Tuning an antibody against an acyl carrier protein

The target is an acyl carrier protein from Actinomycetes: MSENPVVRDVDTVNESEVFDGIVSMLAEMLAEFDVDPSEIGRDTEFHDDLEMESIDLVALSGLLRERWGDQVNFAQFIAGMELEQIMHVTVGQLVRFVVDSVNNPSPGGEDQP

The starting binder is an antibody Fv: VH: EVQLVQSGAEVKKPGASVKVSCKASGYTFTLSHVYWVRQAPGQGLEWIGEIDPFDGYTNFNEKFKSRATLTVDTSTSTAYLELSSLRSEDTAVYYCARGKHFDYWGQGTLVTVSS VL: DIQMTQSPSSLSASVGDRVTITCKASQNISLSLAWFQQKPGKAPKGLIYSGTKLQSGVPSRFSGSGSGTDFTLTISSLQPEDFATYYCQQRHSGLITFGQGTKVEIK

The site has an acidic half, where heavy K100 and light R91 pair with target D49 and D43 respectively. In the other half, heavy-chain loops cover target M81, E84, Q85, H88, Q93 and R96. Numbering runs sequentially along each chain. None of these antibodies has been made or tested; structures and outcomes alike are computed.

Problem: Is heavy K100L + light L31K expected to increase affinity?

Solution: No; a large decrease is expected, and the variant cannot be placed reliably on the target. Leucine cannot keep heavy K100's salt bridge to target D49, a plausible cause, though the light mutation may contribute.

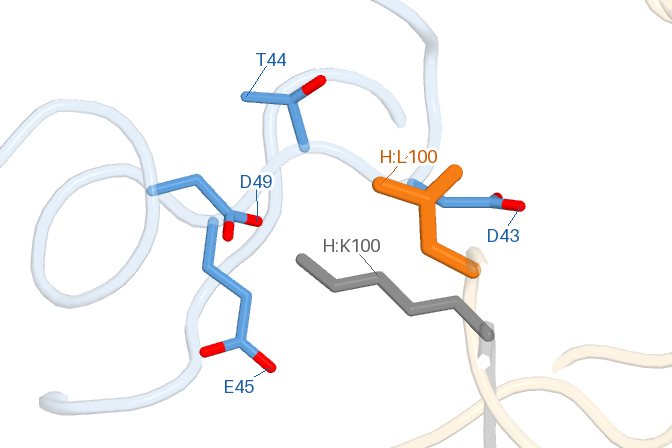
Heavy K100L near target D43 and D49, with the old side chain gray, the new one orange and target residues blue. The close-ups each come from a single predicted structure, whose polar contacts are dashed; a bond that most other predictions lack is treated as absent in the text.

Problem: Heavy Y35K is predicted to beat the starting design. Agree or disagree?

Solution: Disagree; it comes out about equal. Tyrosine only grazes target D43, whereas lysine forms a salt bridge. However, acidic heavy E50 now sits near D43 too, perhaps offsetting the gain. The starting design stays.

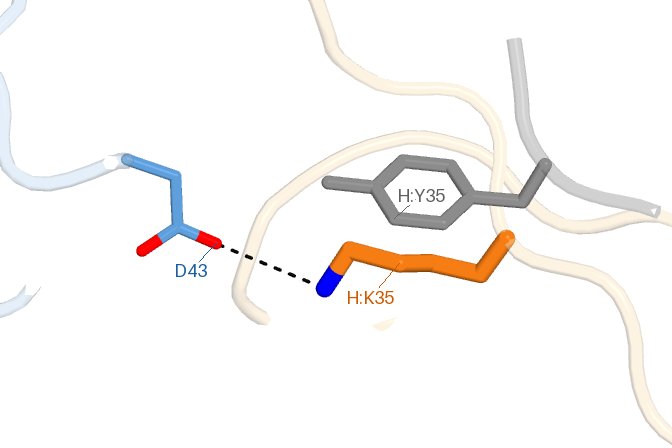
Heavy Y35K beside target D43.

Problem: Is it true that heavy S32K leaves predicted binding unaffected?

Solution: No, predicted binding rises. This CDR-H1 serine has no lasting partner, while the longer, positive lysine reaches target E45, probably explaining the gain. Hydrogen bonds also appear from heavy Y35 to target D43 and light S30 to target D36, although heavy E50 nears D43. This becomes the best design so far.

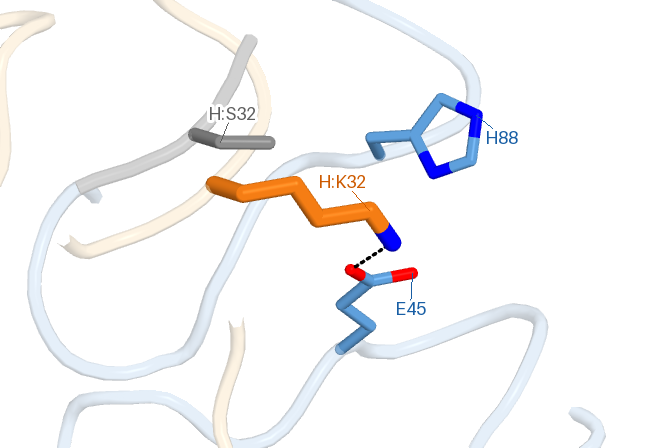
Heavy S32K with target E45 and H88.

Problem: With heavy Y57L + light R91Q, is modelled binding stronger or weaker?

Solution: Much weaker, with no dependable pose. The step removes both the ring resting against target R96 and the charge paired with target D43. Either loss could be responsible.

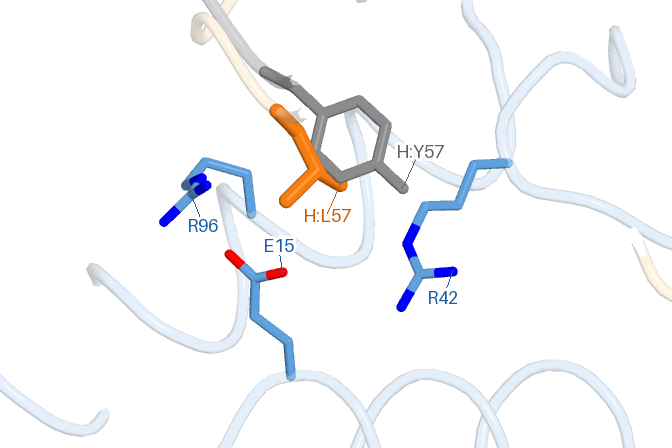
Heavy Y57L near target R42 and R96.

Problem: Is heavy Y35F + Y57F expected to raise affinity?

Solution: No; a decrease is expected. Each mutation removes a hydroxyl. Heavy F57 still leans on target R96, but heavy F35 loses the hydrogen bond to target D43, making it the likelier cause.

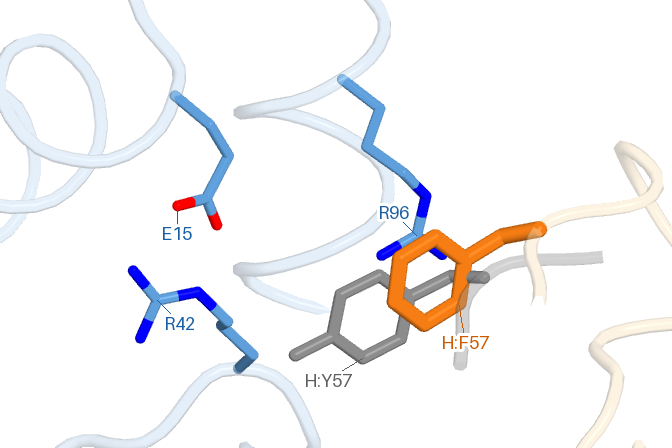
Heavy Y57F with target E15, R42 and R96.

Problem: Heavy F54I + Y57F is predicted to outdo the best design so far. Agree or disagree?

Solution: Disagree; it fares far worse, and no trustworthy complex emerges. Heavy F54 lies across target M81, Q85 and Q93, a surface isoleucine may be too small to cover. Heavy Y57F could share the blame.

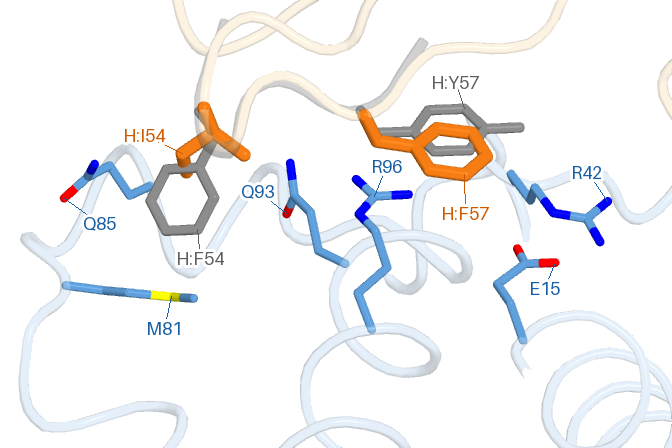
Heavy F54I + Y57F with target M81, Q85, Q93 and R96.

Problem: Would heavy H33F + F54W leave computed binding unchanged?

Solution: No, computed binding rises, and both mutations carry forward. Heavy F33 keeps histidine's contact with target D43, heavy W54 still covers target M81, Q85 and Q93, and heavy K100 gains a hydrogen bond to target T44. Larger rings may fill the same spaces better, but neither can be credited alone.

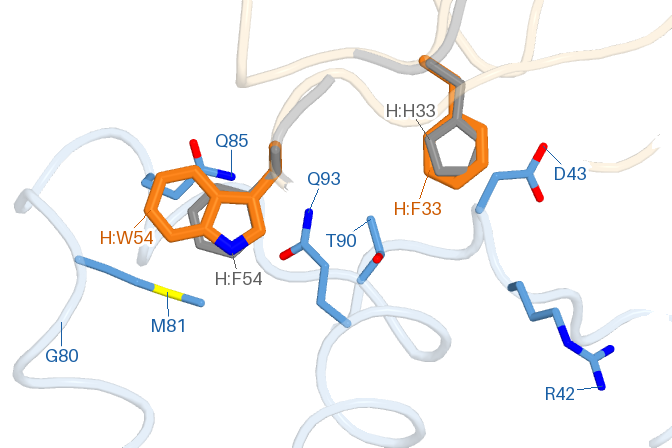
Heavy H33F + F54W with target D43, M81, Q85 and Q93.

Problem: Which word fits the predicted binding of heavy D52Y + K100N, stronger or weaker?

Solution: Weaker by far, with the pose left uncertain. Heavy D52 hydrogen-bonds to target Q93 and pairs with R96, while heavy K100 pairs with target D49. Neutral replacements presumably cost an anchor in each half of the site.

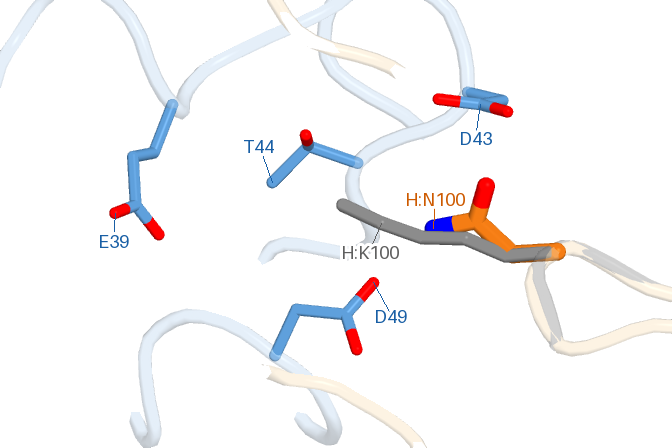
Heavy K100N, laid onto the earlier design's pose, near target D43, T44 and D49.

Problem: Should we expect higher affinity from heavy F33K + K100N?

Solution: No; a steep fall is expected, with no reliable structure to inspect. The ring against target D43 and the lysine bridging to target D49 both go, and a new positive charge in CDR-H1 apparently cannot compensate.

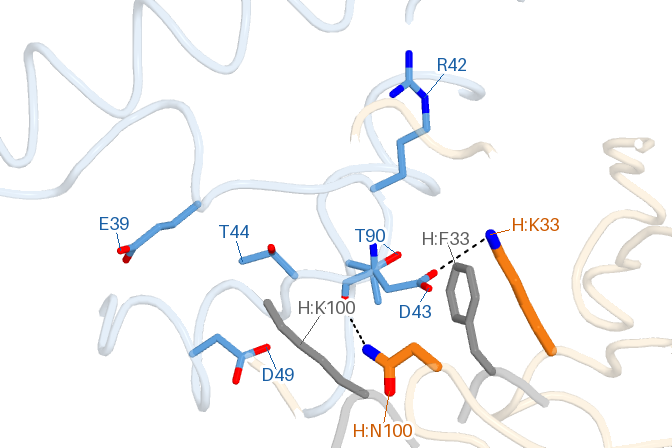
Heavy F33K + K100N near target D43, T44 and D49.

Problem: Heavy K100R is modelled as a better binder than the best design so far. Agree or disagree?

Solution: Agree, and it is kept. In CDR-H3, arginine trades the salt bridge with target D49 for one with D43, retains the hydrogen bond to T44 and adds one to the E39 backbone. Its broad guanidinium group likely suits these clustered acceptors. Light S30 and S50 gain hydrogen bonds to target S38 and E39 respectively, and heavy E50 no longer crowds target D43, though light L31 loses its backbone bond to target E39.

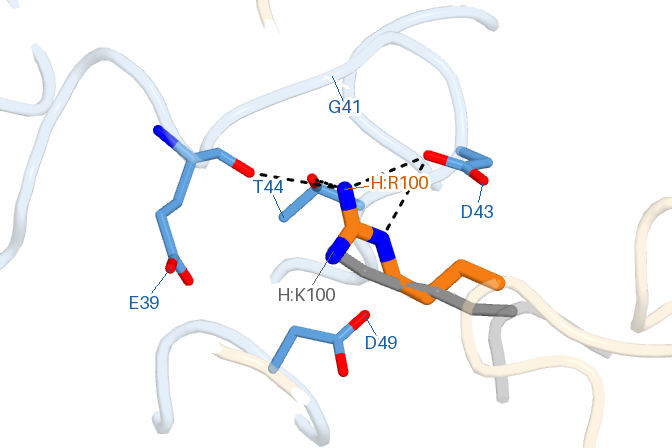
Heavy K100R with target E39, D43, T44 and D49.

Problem: Is it true that heavy D52T + light S50G makes no difference to predicted binding?

Solution: No, predicted binding drops sharply, and the antibody finds no convincing placement. Threonine lacks the charge that pairs with target R96, and glycine lacks serine's hydroxyl for bonding to target E39. Both losses may matter.

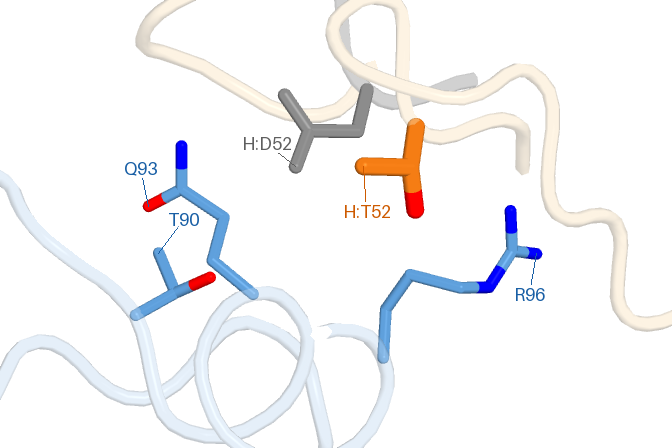
Heavy D52T near target Q93 and R96.

Problem: Is computed binding stronger or weaker with heavy F33T + R100K?

Solution: Much weaker. Threonine loses the ring's contacts with target R42 and D43. Lysine bridges to target E45 and D49 instead of D43 and lacks arginine's hydrogen bonds, while light S50 releases target E39. Step 10 already favors arginine, and losing the ring may add to the cost.

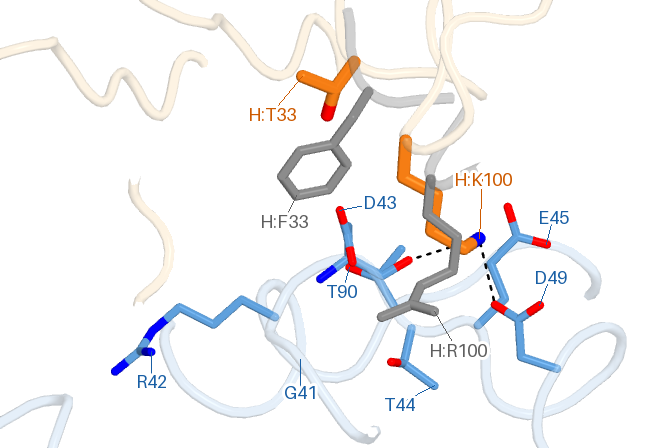
Heavy F33T + R100K with target R42, D43, E45 and D49.

Problem: Is heavy L31T + V34I expected to increase affinity?

Solution: Yes, an increase is expected, and both mutations are kept. Threonine nestles against target E84, Q85 and H88 as leucine does, while heavy position 34 has no steady target partner either way. Light L31 regains its backbone bond to target E39, but heavy E50 approaches target D43 again. These contacts do not clearly explain the gain.

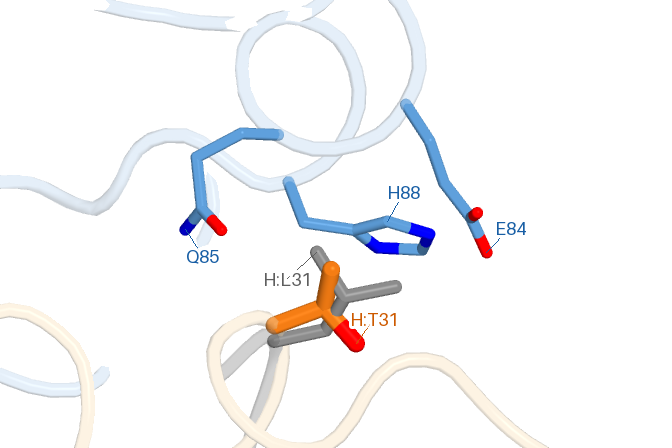
Heavy L31T with target E84, Q85 and H88.

Problem: Heavy D55W + light L31K improves predicted binding. Agree or disagree?

Solution: Disagree; it comes out worse. Tryptophan touches target R96, but that arginine loses its salt bridges to heavy D55 and D52 and its contact with heavy Y57. A new bridge from light K31 to target D34 seems too little compensation.

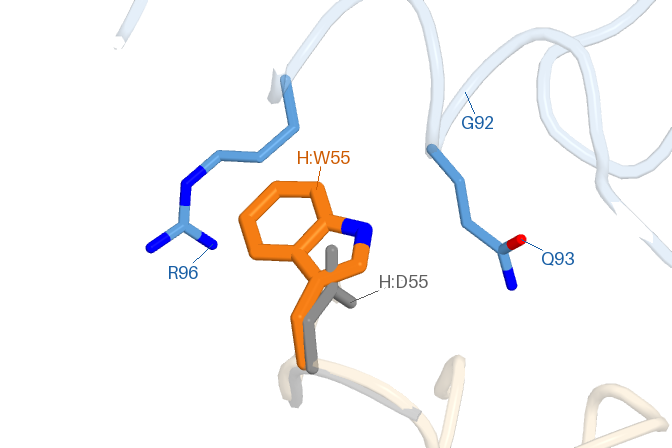
Heavy D55W beside target Q93 and R96.

Problem: Does heavy T28I leave modelled binding unaffected?

Solution: No, modelled binding drops. Threonine hydrogen-bonds to target E84, whereas isoleucine merely rests against it. A carboxylate probably prefers a hydroxyl to a hydrocarbon neighbor.

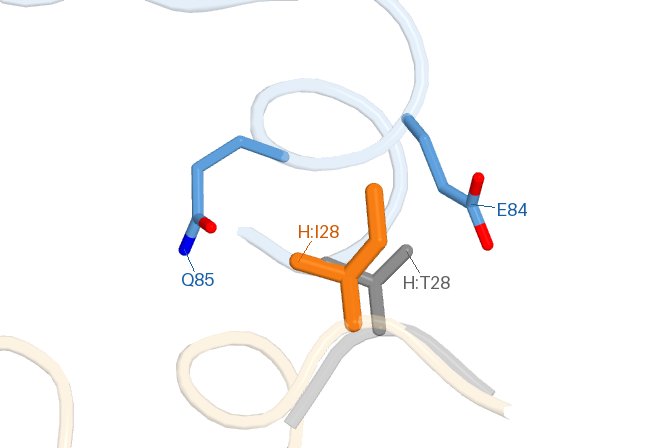
Heavy T28I with target E84 and Q85.

Problem: For heavy T31I + light L31K, is predicted binding stronger or weaker?

Solution: Neither; it is about equal, so the pair is dropped. Isoleucine keeps threonine's contacts with target E84, Q85 and H88. Light K31 loses the backbone bond and only brushes target D34, D36 and E39. The effects may be small or may cancel.

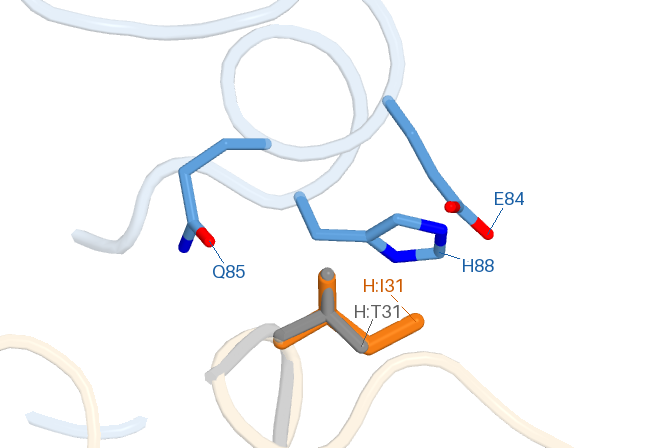
Heavy T31I beside target E84, Q85 and H88.

Problem: Is an affinity gain expected from heavy T31L + K32S?

Solution: No; a large loss is expected. Leucine meets the same target residues as threonine, but serine gives up the salt bridge to target E45, and heavy T30 loses its hydrogen bonds to target Q85. Step 3 suggests the lysine matters, though both reversions may contribute.

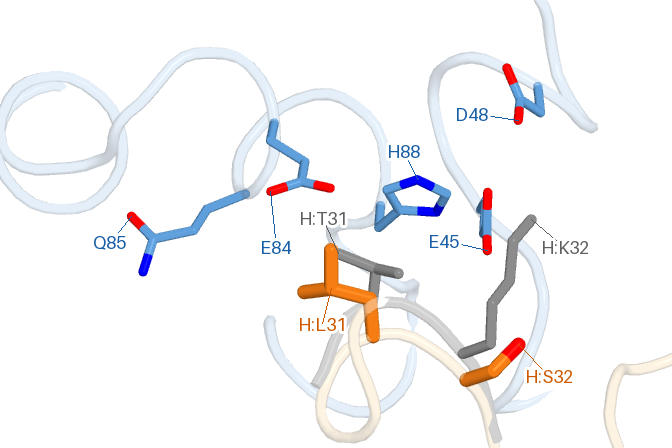
Heavy T31L + K32S with target E45, E84, Q85 and H88.

The best design overall carries heavy L31T + S32K + H33F + V34I + F54W + K100R and is predicted to bind far better than the start: VH: EVQLVQSGAEVKKPGASVKVSCKASGYTFTTKFIYWVRQAPGQGLEWIGEIDPWDGYTNFNEKFKSRATLTVDTSTSTAYLELSSLRSEDTAVYYCARGRHFDYWGQGTLVTVSS VL: DIQMTQSPSSLSASVGDRVTITCKASQNISLSLAWFQQKPGKAPKGLIYSGTKLQSGVPSRFSGSGSGTDFTLTISSLQPEDFATYYCQQRHSGLITFGQGTKVEIK

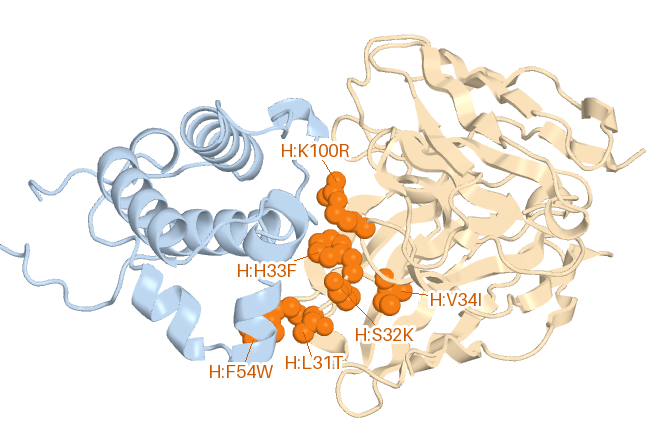
The final complex, with the target pale blue, the binder pale orange and mutated side chains as orange spheres.

The predictions favor precisely placed positive charges on the acidic half: heavy K32 at target E45, and heavy R100 and light R91 at target D43. Nearby charge is not automatically useful, as lysine at heavy 35 shows. Target R96 calls for the opposite charge, supplied by heavy D52 and D55, with heavy Y57 alongside.

They also favor aromatic rings at heavy 33 and 54, and hydroxyls at heavy 28 and 35 for target E84 and D43. Heavy T31 and I34 help as a pair, for unclear reasons. Many of these preferences come from paired mutations and remain inferences, but the predictions argue against neutralizing the charged anchors, replacing the rings with smaller side chains, or trading a hydrogen bond for a merely greasy contact.